Substitutions in a minibinder against a YgiT-type zinc finger domain-containing protein

Target, from a YgiT-type zinc finger domain-containing protein: MMPFTQCPVCSGELAEKQVEKLLRGGCHTAMICVPAEVCLHCGERLYSQDIVRRFEQIRTKLQRQEVSEFQPLGQSFRVAESGLTYDHA

Starting binder: MSEEEELRAGLMWLVDLAEEMKARAISRGEDASIERKLVSAARRAAKGGSREAFEEAMEIIEELGDDDDDLVQQFKITVKGAKRKLRKMEES

Backbone model:
Amino acid sequence: MMPFTQCPVCSGELAEKQVEKLLRGGCHTAMICVPAEVCLHCGERLYSQDIVRRFEQIRTKLQRQEVSEFQPLGQSFRVAESGLTYDHA
Amino acid sequence: MSEEEELRAGLMWLVDLAEEMKARAISRGEDASIERKLVSAARRAAKGGSREAFEEAMEIIEELGDDDDDLVQQFKITVKGAKRKLRKMEES
Repeated sequence: MMPFTQCPVCSGELAEKQVEKLLRGGCHTAMICVPAEVCLHCGERLYSQDIVRRFEQIRTKLQRQEVSEFQPLGQSFRVAESGLTYDHA
Repeated sequence: MSEEEELRAGLMWLVDLAEEMKARAISRGEDASIERKLVSAARRAAKGGSREAFEEAMEIIEELGDDDDDLVQQFKITVKGAKRKLRKMEES
């Protein structure tokens, strides 16, 4: 149960929304849609404790490269230090 | 819900988040001494709501600060909310 009825940052109205969360672990990124309380004024997101625990579980799987049950979305790239080129695939 | 009940709930939430950070560090085989200090400060804040305990907790969490760390971010947000409610109650 969330402990706040108003945004703890700016006192704005909170509304429950489904939000996309990106989680990074090791060289992987995963996306999950979860409910959050979102401030309609400043956009701050509040997650329940069980959702935060799920984020940590997912990050651990990513760090261990245990991603076989995840659905691939695409690729991420690292840009080389000496070259900023715009020739991307 | 009264302001006191919301403050109390926020303070208990801080303790829960700090305990999760400690458990996470231990499960990773990391040194958890910073997280233990955070748990101690959160529990003192939850018991009496002292300004000193809040400030100590905030200093510790800023040392850990990482935008990609959801536990750290949730803790910071919860501290901000609890401090604001305490200030509001002191003004009335």

All structures below, and all gains, losses and ties in binding, were computed rather than measured.

The predicted affinity conferred by D16→T, E20→L and I77→K fell far below that of the starting design. In binder helix 1, D16 had touched target Q49 and E20 had formed a salt bridge with target R53. In helix 4, I77 had rested on target P8, E44 and L46. The mutant could not be placed reliably, perhaps because it removed a charge pair and put a charge on a partly nonpolar patch.

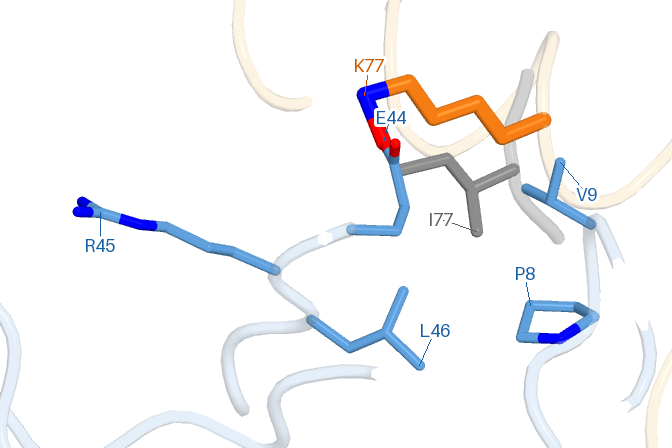
I77→K beside target P8, E44 and L46, with the old side chain gray, the new one orange and target residues blue. Only one of the repeated predictions is pictured each time, with dashes for its possible hydrogen bonds; the text goes by what most predictions agree on, which may be fewer bonds.

Judged against the starting design, the modelled hold of the D68→E, D70→E and I77→V mutant was looser. Binder loop residue D68 had paired with target R24, and nearby D70 with target K21 and R59. No dependable complex emerged. Since every charge was preserved, side-chain size probably mattered.

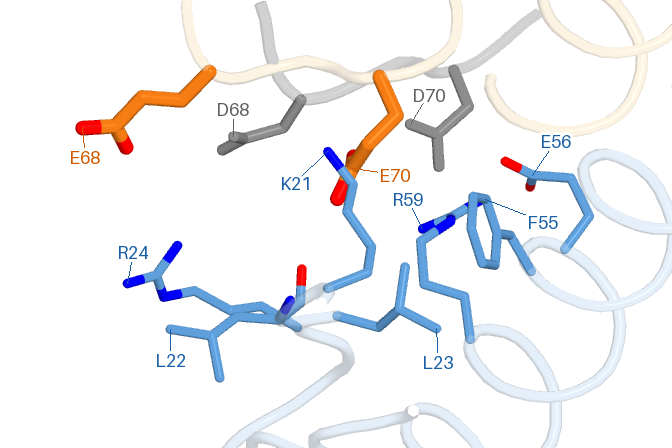
D70→E and D68→E near target K21, R24 and R59.

With M1→R, the binder was predicted to bind better. Its N-terminal methionine had made no lasting contact, whereas arginine hydrogen-bonded to the backbone of target M2 and P3, plausibly tethering the two chain ends. R1 was carried forward.

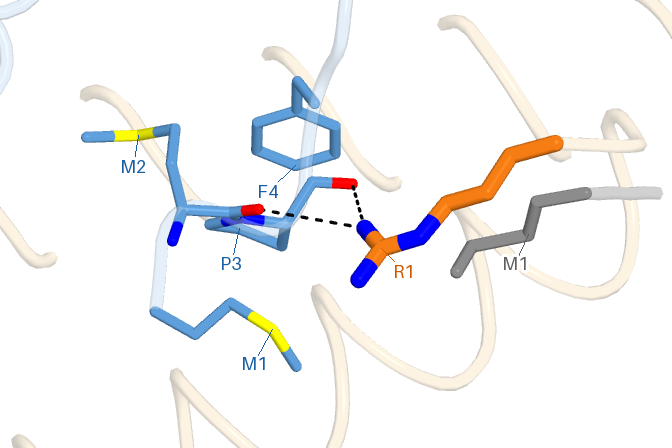
Binder M1→R beside target M2 and P3.

G10→R with I77→L was likely a large setback, by prediction, from the best design so far. Binder G10, in helix 1, had only grazed target P3 and F4, where arginine may have lacked room. No trustworthy binding mode was found to check this.

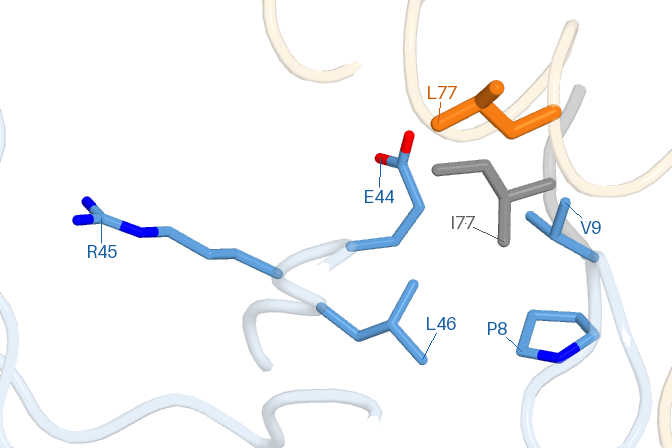
I77→L near target P8, V9 and L46.

The computed affinity with E6→L lagged far behind that of the best design so far. In helix 1, binder E6 had lain against target F4 and T5 and hydrogen-bonded to the threonine's side chain and backbone. Leucine's side chain cannot make such bonds, which probably explains why the mutant found no settled position.

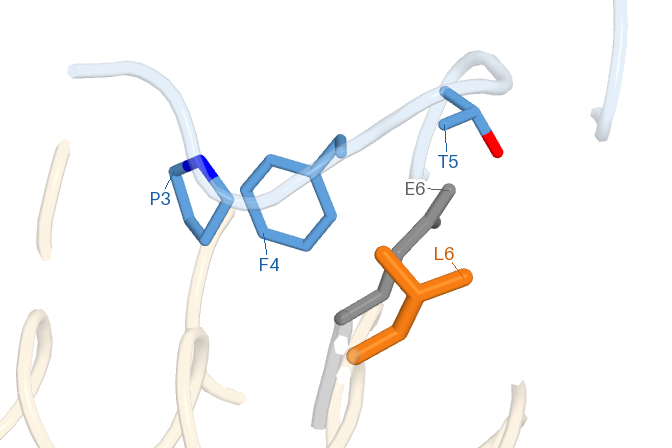
E6→L beside target P3, F4 and T5.

Against the best design so far, the W13→Y, E20→W and R24→L mutant's predicted hold was much looser. Binder W13 had covered target M2, P3, Y47 and S48. Farther along helix 1, E20 and R24 had formed salt bridges with target R53 and E56, which neither replacement could supply. The new complex was too uncertain to interpret.

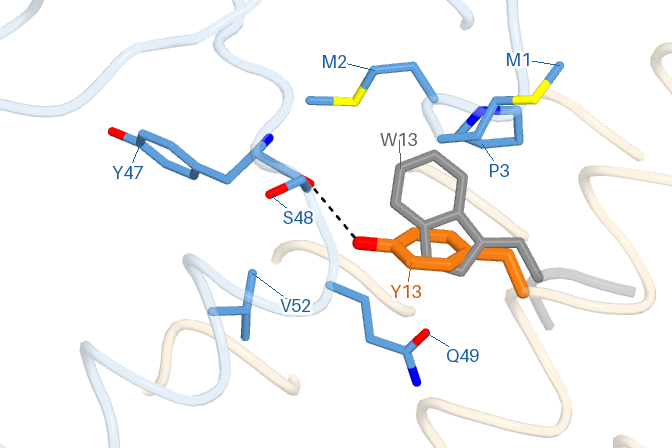
W13→Y among target M2, P3, Y47 and S48.

With G10→I, W13→Y and Q74→Y, the binder was expected to bind far worse. Its helix 4 residue Q74 had hydrogen-bonded to the backbone of target Y47 and leaned on target V52. Added bulk at binder positions 10 and 74 may have prevented a close fit, but no reliable structure resulted.

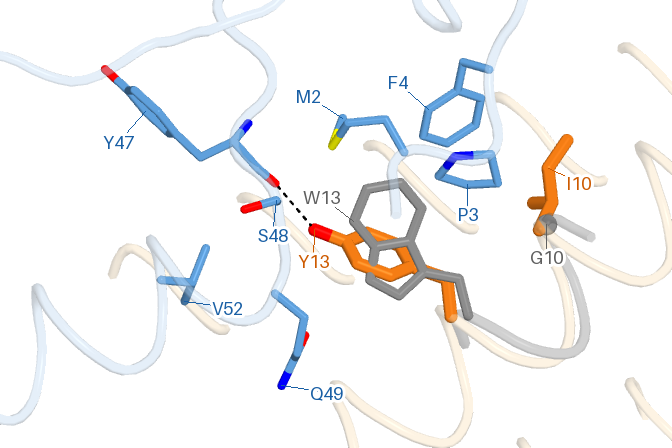
W13→Y and G10→I near target P3, F4 and Y47.

E6→Q with I77→L was a predicted improvement. Binder Q6 kept the hydrogen bonds to target T5, as an amide can, and also reached target P3. L77 stayed on target P8 and E44 but left L46, while binder W13 gained a backbone hydrogen bond to target Q49. Both substitutions were kept, though neither could be credited alone. Leucine's acceptance here pointed to G10→R as the earlier problem.

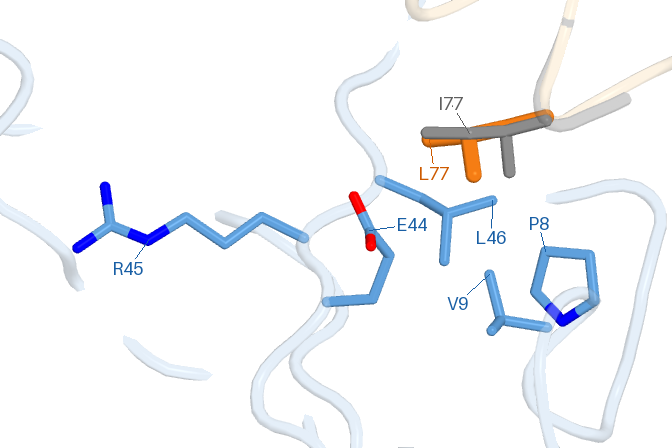
I77→L beside target P8, E44 and L46.

The predicted affinity conferred by L77→E and R84→Y trailed that of the best design so far by a wide margin. Binder R84, in helix 4, had hydrogen-bonded to target S11 and the V9 backbone. Losing those bonds, or setting an acid beside target E44, could explain why no convincing complex formed.

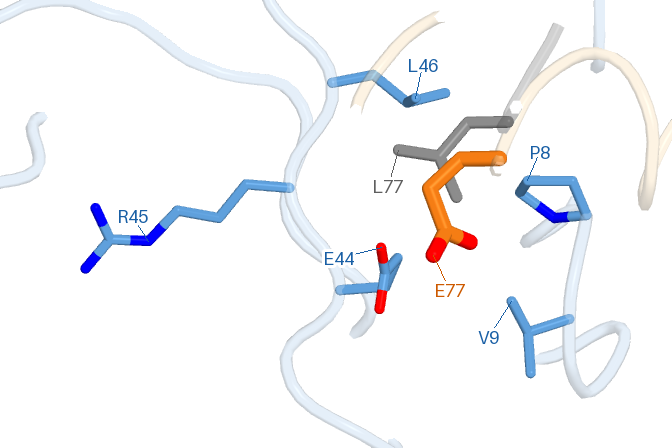
L77→E near target P8 and E44.

Compared with the best design so far, the Q6→E and E20→K mutant's modelled grip was looser. Binder E6 kept its bonds to target T5 but left P3, and binder W13 lost its hydrogen bond to target Q49. K20 gave up the salt bridge with target R53, which may have repelled it, and merely brushed Q49.

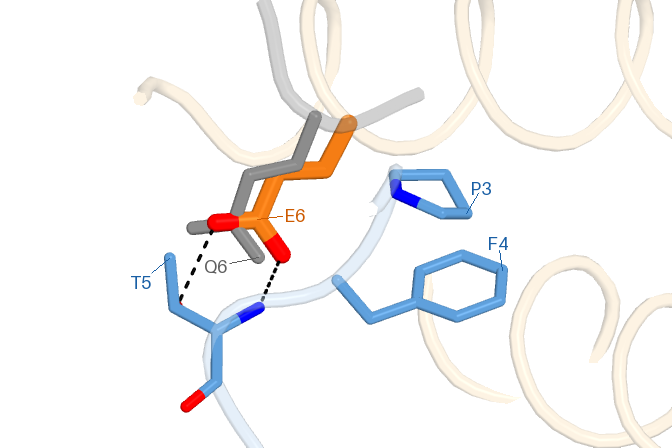
Binder Q6→E beside target P3, F4 and T5.

With L17→E and T78→V, the binder was predicted to bind much worse. E17, in helix 1, added a hydrogen bond to target Q49, and V78, in helix 4, stayed on target F4, but binder R28 lost its salt bridge with target E56. These contacts hardly explained so large a drop. A charge at position 17 may have disturbed the binder's own packing.

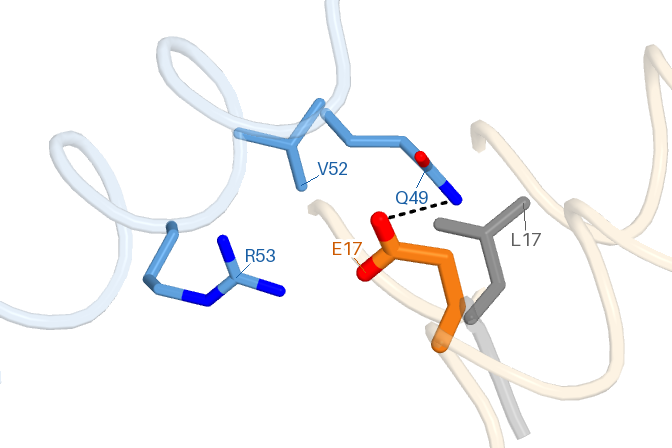
L17→E near target Q49, V52 and R53.

Together, A9→K, D16→N and L17→I were computed to be a wash. Binder K9 rested on target P3 as alanine had, N16 stayed marginal, and I17 drew back from target Q49. New contacts of binder R1 with target T5 and binder W13 with target M1 brought no net gain, and the mutant was not kept.

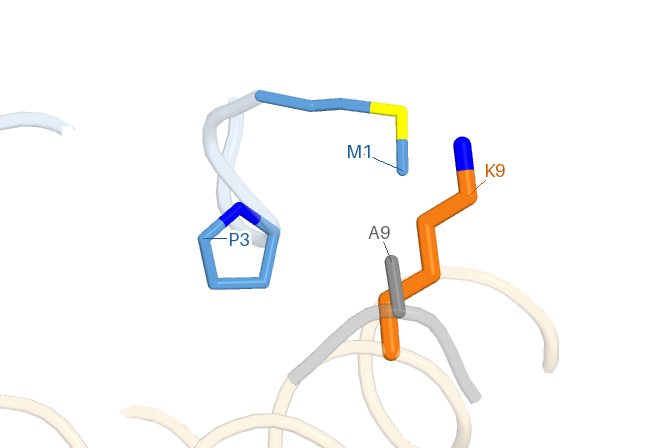
A9→K beside target M1 and P3.

The expected affinity with L17→A fell short of that of the best design so far. Alanine scarcely reached target Q49, but neither had isoleucine in the preceding mutant. A large nonpolar side chain here may therefore have mattered more for supporting helix 1 than for touching the target.

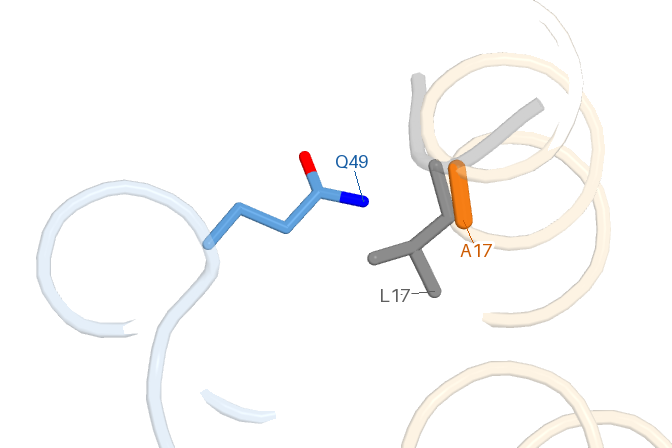
L17→A beside target Q49.

Judged against the best design so far, the R1→Q, L77→I and A82→L mutant's predicted hold was far looser. Binder Q1 lost arginine's bonds to the target backbone, and binder Q6 lost its contact with target F4 and its bonds to T5. In helix 4, I77 regained target L46, while L82, like alanine, only skimmed target F4. The losses suggested that the binder's N-terminal end had come loose.

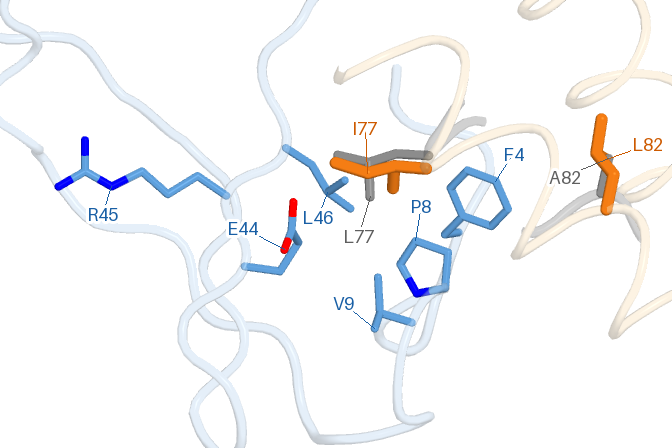
L77→I and A82→L near target F4, P8 and L46.

With L71→Y, L77→F and T78→I, all in helix 4, the binder was modelled to bind worse. Y71 stayed on target V52 and E56, F77 spread onto target V9, R45 and L46, and I78 also reached L46. However, helix 1 lost contacts with target Q49 and R53, so bulk on one helix may have unseated the other.

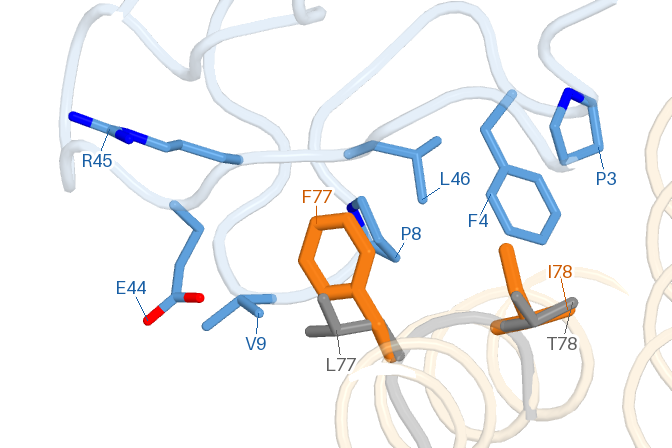
L77→F and T78→I among target F4, V9, R45 and L46.

E20→Q was predicted to be a wash. Binder Q20 still lay against target R53 without the salt bridge, while binder D16 paired with R53 and hydrogen-bonded to target Q49. The acid one helical turn away apparently compensated. E20 was retained.

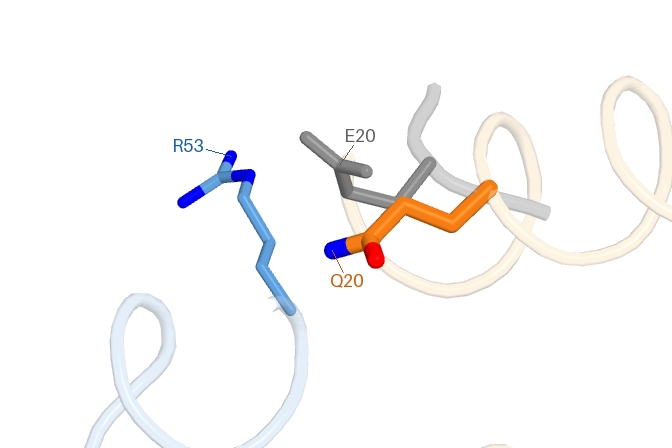
E20→Q beside target R53.

The computed affinity conferred by D16→A and R24→Q trailed that of the best design so far. Binder position 16 remained marginal. Q24 touched target E56, but the salt bridges to it from binder positions 24 and 28 both vanished, suggesting that this acid favored positive partners.

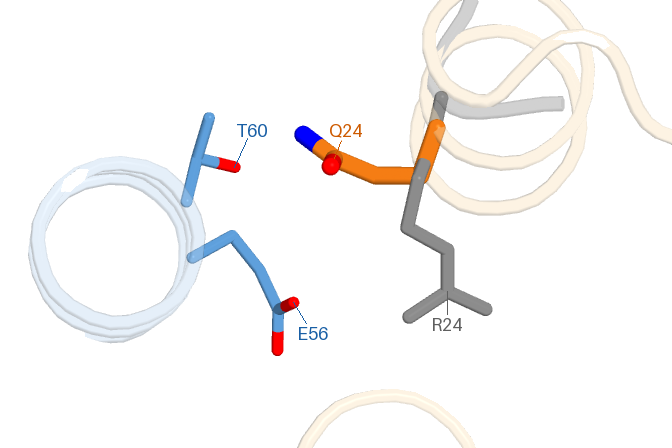
Binder R24→Q near target E56 and T60.

Against the best design so far, the W13→M, D16→G and E20→D mutant's predicted hold was firmer. The slimmer M13 kept target P3, S48 and Q49 but left M2. Target Q49 lost its hydrogen bond with binder position 13 and its contact with L17, and bonded instead to the G16 backbone and to D20, which also kept the salt bridge with target R53. Smaller residues may have let helix 1 settle around Q49. All three were carried forward, their separate effects unknown.

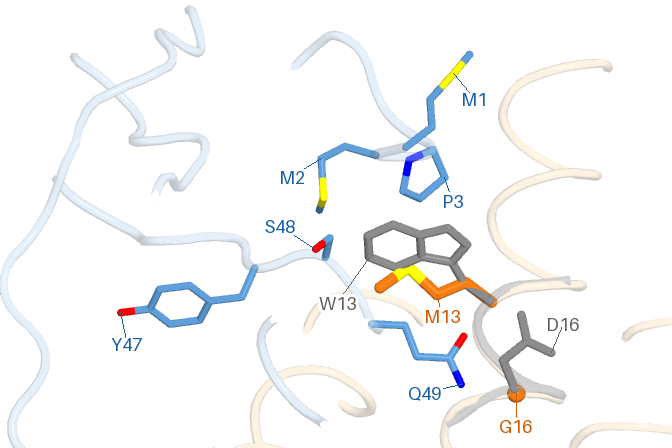
W13→M and D16→G near target P3, S48 and Q49.

With G10→A and Q74→S, the binder was expected to bind about equally well. A10 nestled against target P3 and F4, while the short S74 lost glutamine's packing and its bonds to the backbone of target R45 and Y47. Gain and loss may have cancelled, and neither substitution was kept.

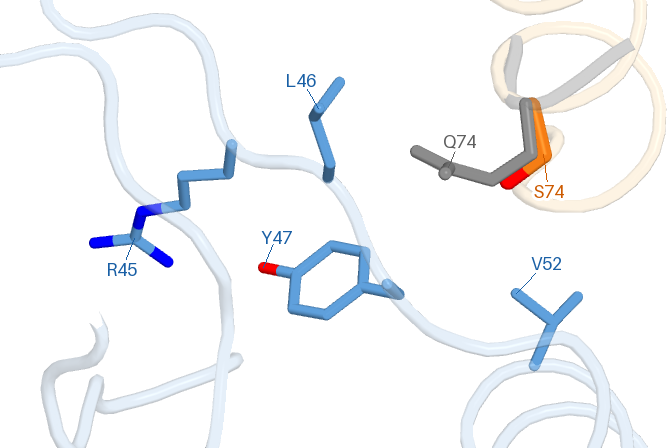
Q74→S near target R45, Y47 and V52.

The best design overall carried M1→R, E6→Q, W13→M, D16→G, E20→D and I77→L. Its interface was confidently modelled, and its predicted binding far exceeded that of the start.

Final binder: RSEEEQLRAGLMMLVGLAEDMKARAISRGEDASIERKLVSAARRAAKGGSREAFEEAMEIIEELGDDDDDLVQQFKLTVKGAKRKLRKMEES

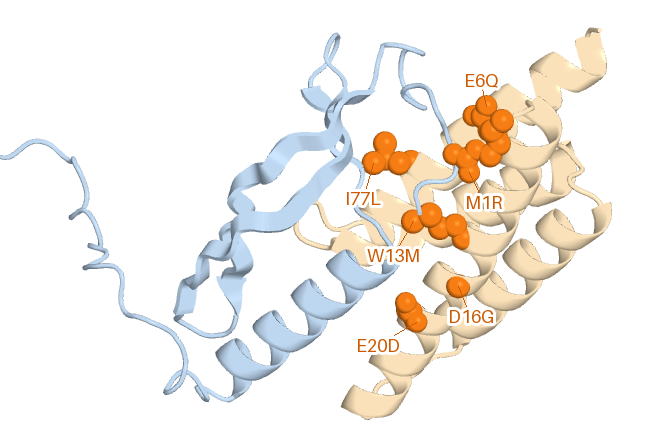
The final complex, with the target pale blue, the binder pale orange and substituted side chains as orange spheres.

The predictions favored a binder that gripped this target with two helices and arginine at position 1. Along helix 1, they favored a hydrogen-bonding residue at 6 for target T5, a small one at 10 and a large nonpolar one at 17. The combination of M13, G16 and D20 suited target Q49 and R53, and arginines at 24 and 28 suited target E56.

In the binder's loop and helix 4, the favored design kept aspartates at 68 and 70 for target K21 and R59, and leucines at 71 and 77 for the nonpolar surfaces around target V52 and P8. Binder Q74 and R84 bonded to the target backbone, though Q74 was replaceable alongside G10→A, and T78 and K85 rested on target F4.

The predictions most directly disfavored leucine at binder position 6 and alanine at 17. Bulk at 10, tyrosine at 13, charge at 17 or 77, lysine at 20, aromatics at 71 and 77, and loss of arginine at 1 or 24 also looked unfavorable, but were seen only alongside other substitutions.